Shaping a minibinder against a DUF2203 protein

Target, a DUF2203 domain-containing protein from Acidobacteriota: MKTFTVSEANAALIEIEPDLVKLQRHHELLTAHRAEAEAASASSKFGGGMAAGTVYVTALCELRDIASAIADRGIEIKDIGRGLIDFPSLRNGRIVYLCWQLGEPLEIEFWHEQDGGFAGRKPL

Starting binder, 80 residues: MTLKEIFKALMSSIFENSEEFSEAVKEVLKESFKKGNYSPEYAEAYEALLEAIDDFVENGDLKGLLEALEDFLLAPFRKR

Computed backbone of the complex, before any changes:
């Protein structure tokens, strides 16, 4: 398991924050694209359903590609829609998580135990 | 052919084309999936996706197809 110091997590955060914004945006758009694809399918005579379905699948694949790139860095995505992530870290020889979500300053302020989650997070 | 291209082709064939084209795209997907390593959860979602494709072609259940596709593509990131 890759772990991050606070300094390493802050540096990574600056690099990935734009990707988290894209992730959140794609998540918000999926329902609309799905509804368009479903509506177009009801018009069985035309290729219009293909265009709407292609938009939906494209958005979904892009969302998955972005999420995979973040996960490959050793960062755990906890909630796509919120942009909530955890960085594995060591504290007194045990694994904990540095916790951050979209809308917070681009500097880690919180951590939590392995089973604490967002609700259990504590100030650094 | 990337997985994204395979799924785009699948959506194209479902809305525009015959069952023949849908079956050809599913075969490409099966071959791509056989060559990759995947977790039990991903494999389960893949099988459900294949079933949902057949259900859509047979019964027109687009909602079920899109749910199965989303489940398959996002399986590594879903909570248990």
């Amino acid at each position: 398991m890759k772990t991050f110091t606070v300094s390493e997590a802050n540096a990574a955060l600056i690099e990935i924050e734009p990707d988290l914004v894209k992730l959140q945006r794609h998540h918000e758009l999926l329902t609309a694209h799905r509804a368009e694809a479903e509506a177009a399918s009801a018009s069985s005579k035309f290729g219009g359903g293909m265009a709407a379905g292609t938009v939906y699948v494209t958005a979904l694949c892009e969302l998955r590609d972005i999420a995979s790139a973040i996960a490959d860095r050793g960062i755990e995505i906890k909630d796509i829609g919120r942009g909530l992530i955890d960085f594995p870290s060591l504290r007194n020889g045990r694994i904990v998580y540095l916790c951050w979500q979209l809308g917070e300053p681009l500097e880690i302020e919180f951590w939590h135990e392995q089973d604490g989650g967002f609700a259990g997070r504590k100030p650094l | 052919m990337t997985l994204k291209e395979i799924f785009k082709a699948l959506m194209s064939s479902i809305f525009e084309n015959s069952e023949e084209f849908s079956e050809a795209v599913k075969e490409v997907l099966k071959e791509s999936f056989k060559k990759g390593n995947y977790s039990p959860e991903y494999a389960e979602a893949y099988e459900a996706l294949l079933e949902a494709i057949d259900d859509f072609v047979e019964n027109g259940d687009l909602k079920g197809l899109l749910e199965a596709l989303e489940d398959f593509l996002l399986a590594p990131f879903r909570k248990r």

The site on the target was mostly helical. It included R34, A37 and E38, a largely nonpolar stretch from G53 to L63, and R64, A67, S68, A71 and I80, with M50 in a loop and E76 to K78 in a strand. All structures and binding changes here were computed predictions, and none was confirmed by measurement. Each variant was made from the best design so far and compared with it.

The first variant, L3→W + L74→V, ranked worse than the start, and both edits were dropped. They enlarged a side chain in the binder's helix 1 and shortened one in helix 4. Neither design had a reliable placement on the target, so contacts could not explain the difference.

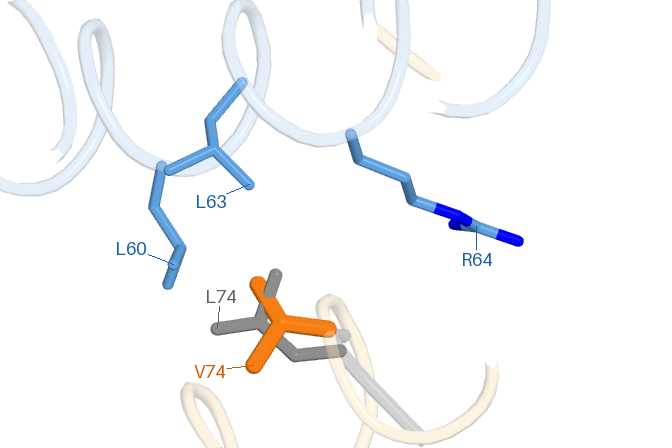
L74→V near target L60, L63 and R64, with the old side chain gray, the new one orange and target residues blue. Only one of the repeated predictions is pictured each time, with dashes for its possible hydrogen bonds; the text follows the consensus of the predictions, so the two can differ.

M11→L + R78→V ranked better and became the best design so far. A credible binding arrangement now appeared, with binder L11 against target G53 and V57, and V78, in the binder's tail, against target I77 and I80. Both new side chains plausibly suited these nonpolar surroundings, though their contributions could not be separated.

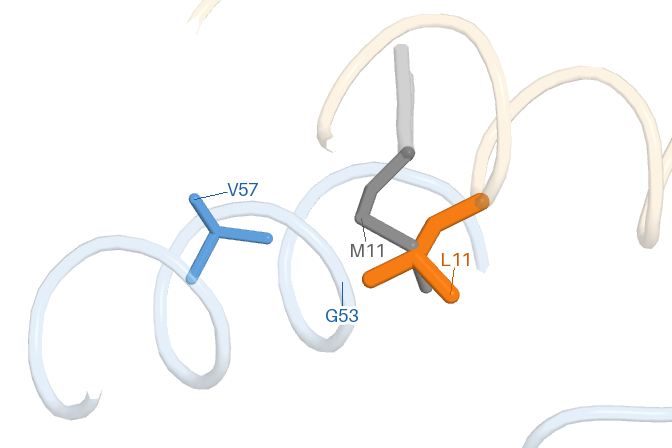
M11→L with target G53 and V57.

K63→E + L66→H scored below that design and was discarded. In helix 4, K63 had formed a salt bridge with target E38, while L66 had rested against target R34 and Y56. The variant could not be placed with confidence. Reversing a charge and making its hydrophobic neighbour polar may have disrupted this patch.

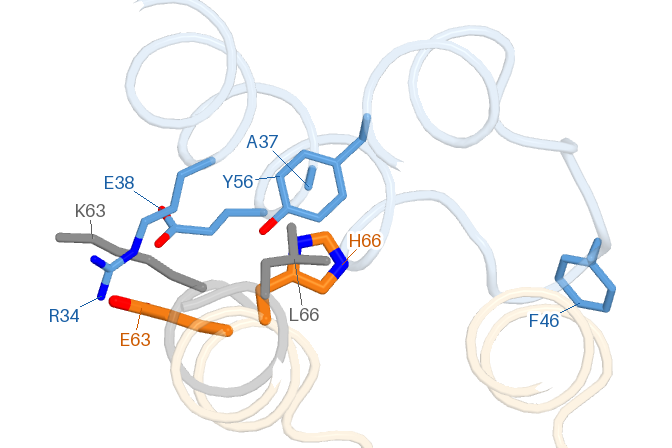
K63→E + L66→H with target R34, A37, E38 and Y56.

For K8→I + L73→M the predicted effect was positive, and both edits were kept. Binder K8 had touched target V57, whereas isoleucine reached T54 as well. M73 retained the leucine's contacts with target L60 and R64. The broader packing at position 8 was one possible reason, but neither edit was tested alone.

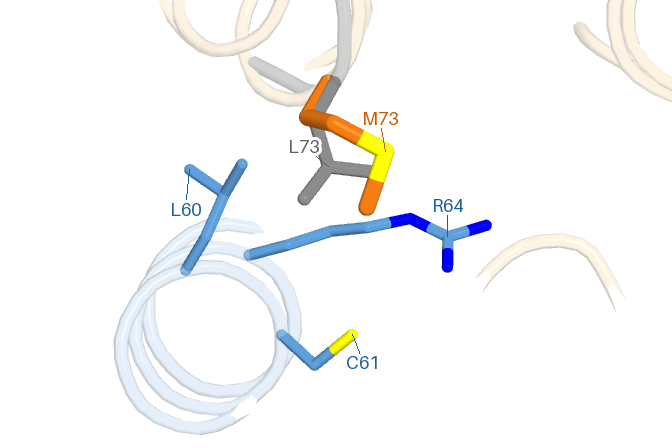
L73→M with target L60, C61 and R64.

L74→G ranked far worse. Binder L74 had nestled against target L63, R64 and I80, and without its side chain no dependable arrangement remained. Glycine probably left a gap, and it also tends to destabilize helices.

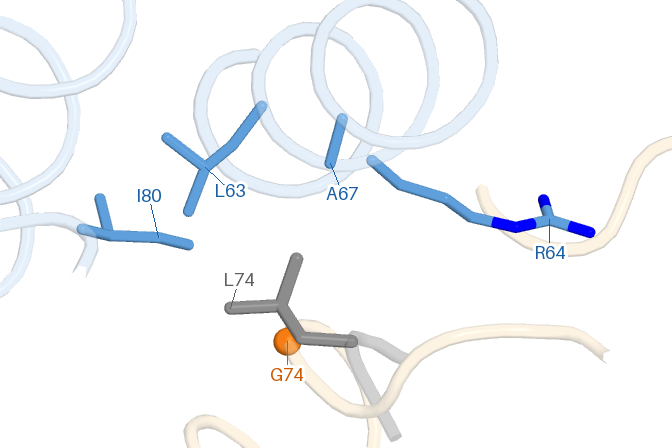
L74→G, laid onto the earlier design's pose, with target L63, R64, A67 and I80.

L74→W scored far below the best design so far. Its placement was also uncertain, although tryptophan offered ample hydrophobic surface. Read alongside glycine and the earlier valine variant, this suggested that the space by target L63 and I80 fitted leucine's size and shape, so L74 stayed.

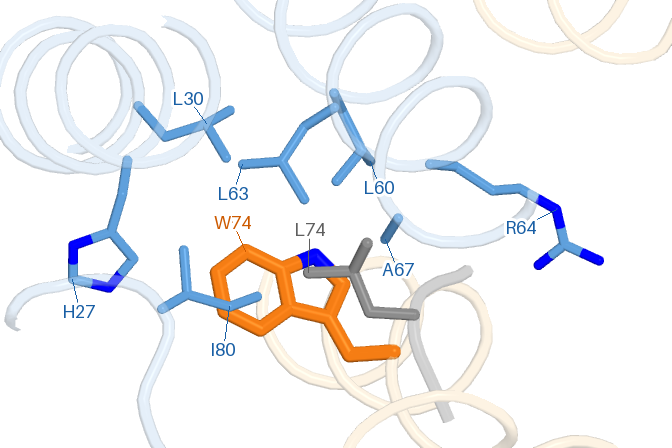
L74→W with target L60, L63, R64 and I80.

The predicted effect of F77→M was strongly negative. Binder F77, in the loop after helix 4, had lain across target R64, A67, S68 and A71. With methionine, the model no longer positioned the binder reliably. A flat, rigid ring probably covered these small residues and the arginine's stem better than a flexible chain could.

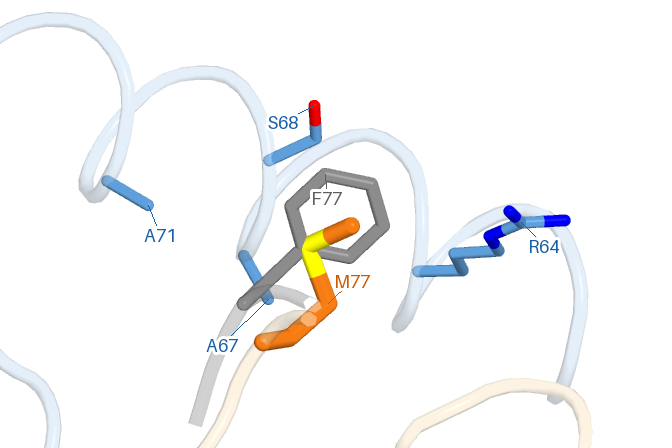
F77→M with target R64, A67, S68 and A71.

I8→T + G60→T ranked about the same and was not adopted. Threonine 8 only grazed target V57 and left T54, while the binder's loop position 60 lost a backbone hydrogen bond to target S41. Other contacts shifted both ways: binder L11 gained target Y56 and E70 gained H27 and L30, but L69 left L60 and L74 left R64. These changes may have offset one another.

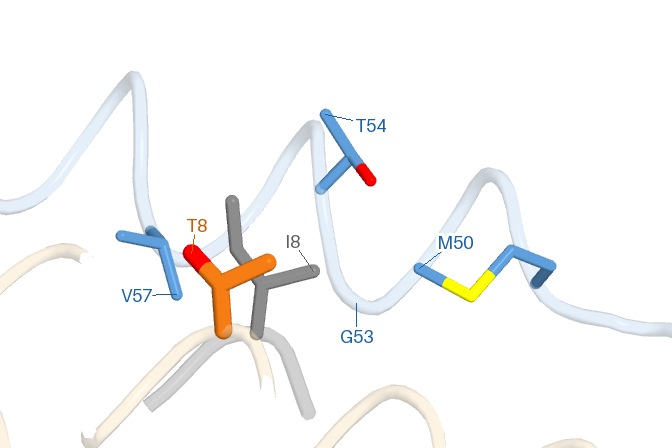
I8→T with target M50, G53, T54 and V57.

M73→Y ranked far worse and was rejected. Binder M73 had fitted against target L60 and R64, and tyrosine left the complex without a convincing arrangement. Since leucine and methionine had both been accommodated, the likely problem was a bulky, rigid ring with a polar tip.

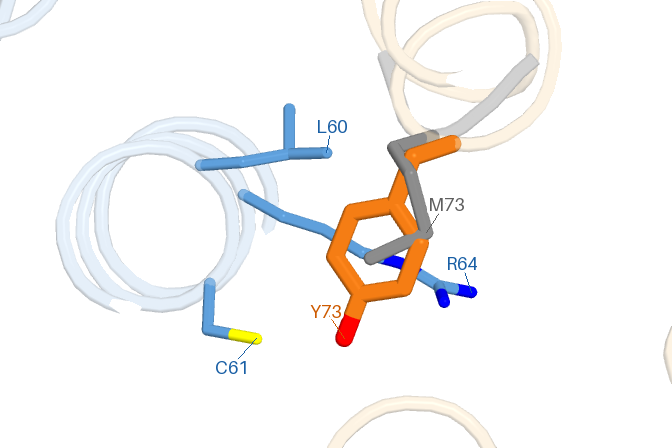
M73→Y with target L60, C61 and R64.

F15→Y + L69→M scored far above the best design so far and replaced it. Binder loop position 15 had no lasting contact with the target before or after. M69, in helix 4, touched target L60 just as leucine had, and binder L74 lost its contact with target R64. The contacts did not explain so large a gain, and neither edit could be credited alone.

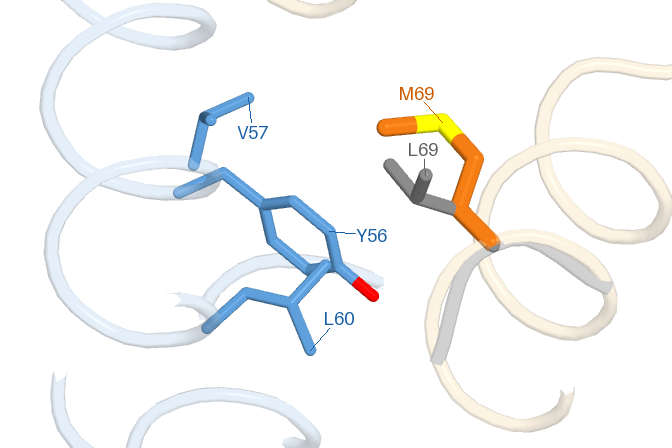
L69→M with target Y56, V57 and L60.

E67→D ranked better and was carried forward. The binder's glutamate had merely leaned on target R34, while aspartate formed a salt bridge with it. The shorter chain apparently held the same charge in a more useful place. Binder E70 also gained packing and a hydrogen bond with target Y56, although L66 lost its backbone hydrogen bond to that tyrosine and K63 came close to the like charge of target R34.

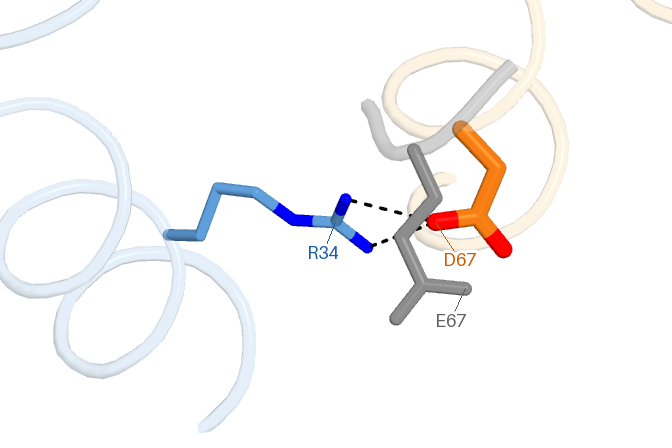
E67→D with target R34.

K63→E + L66→H, applied to this newer design, had a strongly negative predicted effect. Locally it looked attractive: E63 removed the like-charge pairing and made a backbone hydrogen bond with target R34, while H66 kept the leucine's partners and hydrogen-bonded to target E38. Farther along the helix, however, binder M69 lost target L60 and L74 lost I80. The new polar contacts may have come at the expense of more valuable hydrophobic packing, and the pair was dropped again.

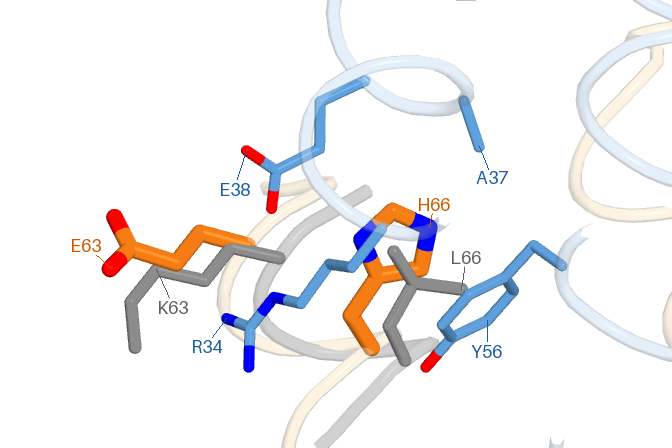
K63→E + L66→H with target R34, A37, E38 and Y56.

I8→Y + L11→Q scored far below the best design so far. Tyrosine 8 kept target T54 and hydrogen-bonded to T58, but gave up V57. Binder L11 had by now been sitting against target M50 and G53, whereas glutamine found no consistent partner. Binder E70 also stopped packing against target Y56. The loss of nonpolar contact along helix 1 probably outweighed the added hydrogen bond.

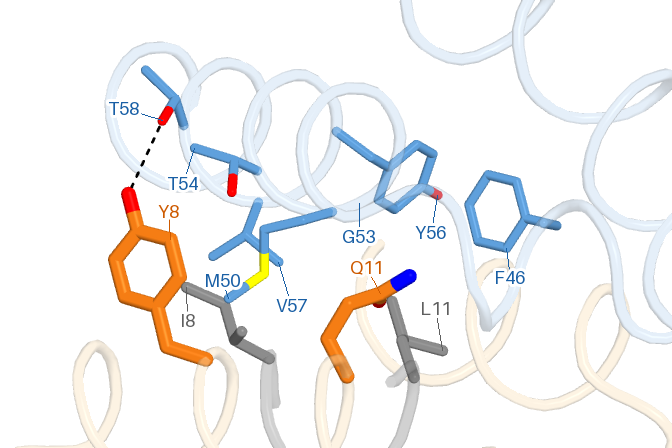
I8→Y + L11→Q with target M50, G53, T54, V57 and T58.

S32→A + F77→R ranked far worse. Binder S32, in helix 2, had only brushed target R64, and alanine lost that contact. Arginine 77 held none of the phenylalanine's partners, and binder L74 and V78 came away from target I80, with V78 also leaving I77. A positive charge beside target R64 was the likelier cause, consistent with the earlier sensitivity of position 77, though this variant did not isolate it.

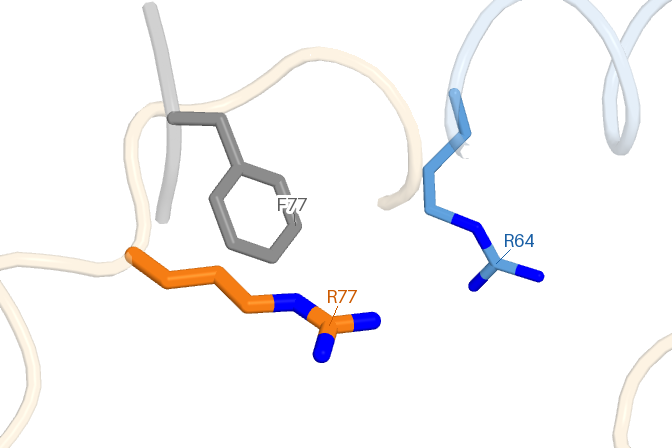
F77→R, with the old binder laid onto the new pose, near target R64.

For L11→F + E70→Q, the predicted effect was strongly negative. Phenylalanine 11 kept target G53 but traded M50 for V57, while binder K4 and I8 lost packing against target T58 and T54, respectively. Binder E70 had linked target R34, through a salt bridge, with Y56, through a hydrogen bond and packing. Neutral glutamine hydrogen-bonded to R34 and touched target L60, but let go of Y56. Crowding by the ring, loss of the charge, or both could have been responsible.

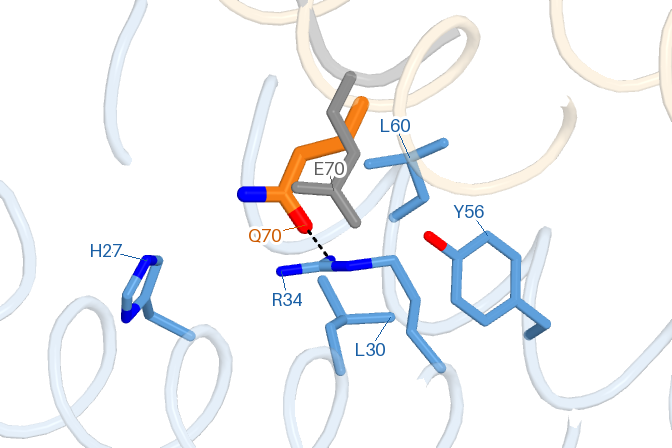
E70→Q with target R34, Y56 and L60.

S12→P + E70→L scored far below the best design so far. Binder S12 had made no regular contact with the target, but proline could have distorted helix 1. Leucine 70 could supply neither the salt bridge to target R34 nor the hydrogen bond to Y56. No trustworthy arrangement emerged, and either edit might have been the cause.

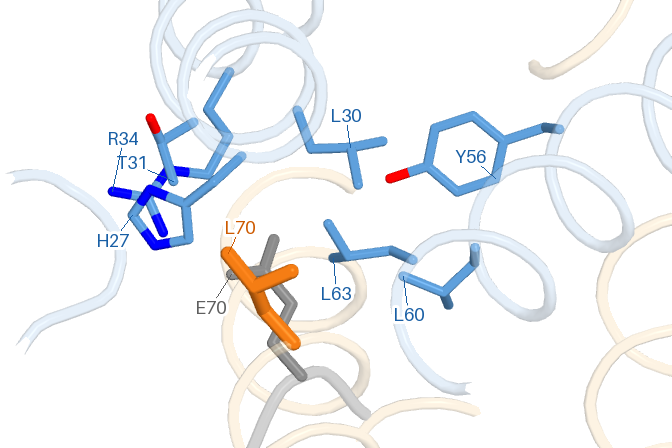
E70→L with target L30, R34, Y56 and L60.

The best design overall carried K8→I + M11→L + F15→Y + E67→D + L69→M + L73→M + R78→V. It ranked far better than the start and had a confidently predicted interface.

Final binder: MTLKEIFIALLSSIYENSEEFSEAVKEVLKESFKKGNYSPEYAEAYEALLEAIDDFVENGDLKGLLDAMEDFMLAPFVKR

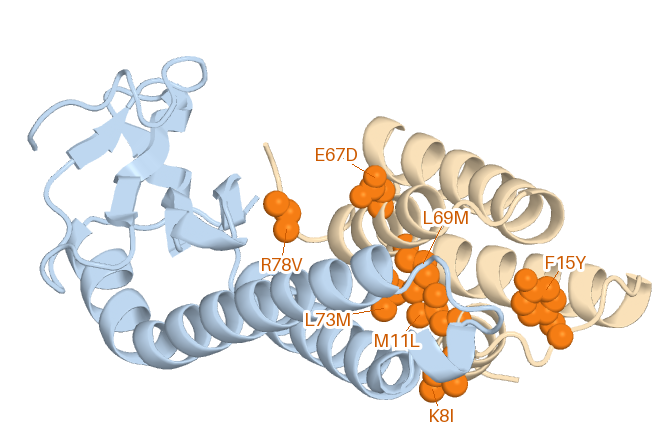
The final complex, with the target pale blue, the binder pale orange and side chains that differ from the start as orange spheres.

The predictions favored a hydrophobic face on helix 4 and the tail: binder L66 against target R34 and Y56, M69 and M73 against L60, L74 against L63 and I80, F77 across R64 to A71, and V78 against I77 and I80. Binder K79 extended this face with a backbone hydrogen bond to target I77. On helix 1, binder K4, F7, I8 and L11 covered the target from M50 to C61, with leucine preferred at 11 and some apparent tolerance at 8. Target R34 was best met by acidic side chains, aspartate at binder position 67 and, on less direct evidence, glutamate at 70.

The clearest things to avoid, according to the predictions, were glycine or tryptophan at binder position 74, tyrosine at 73 and loss of the ring at 77. Paired edits also cautioned against neutralizing binder E70, and against gaining hydrogen bonds at the cost of well-fitted nonpolar packing.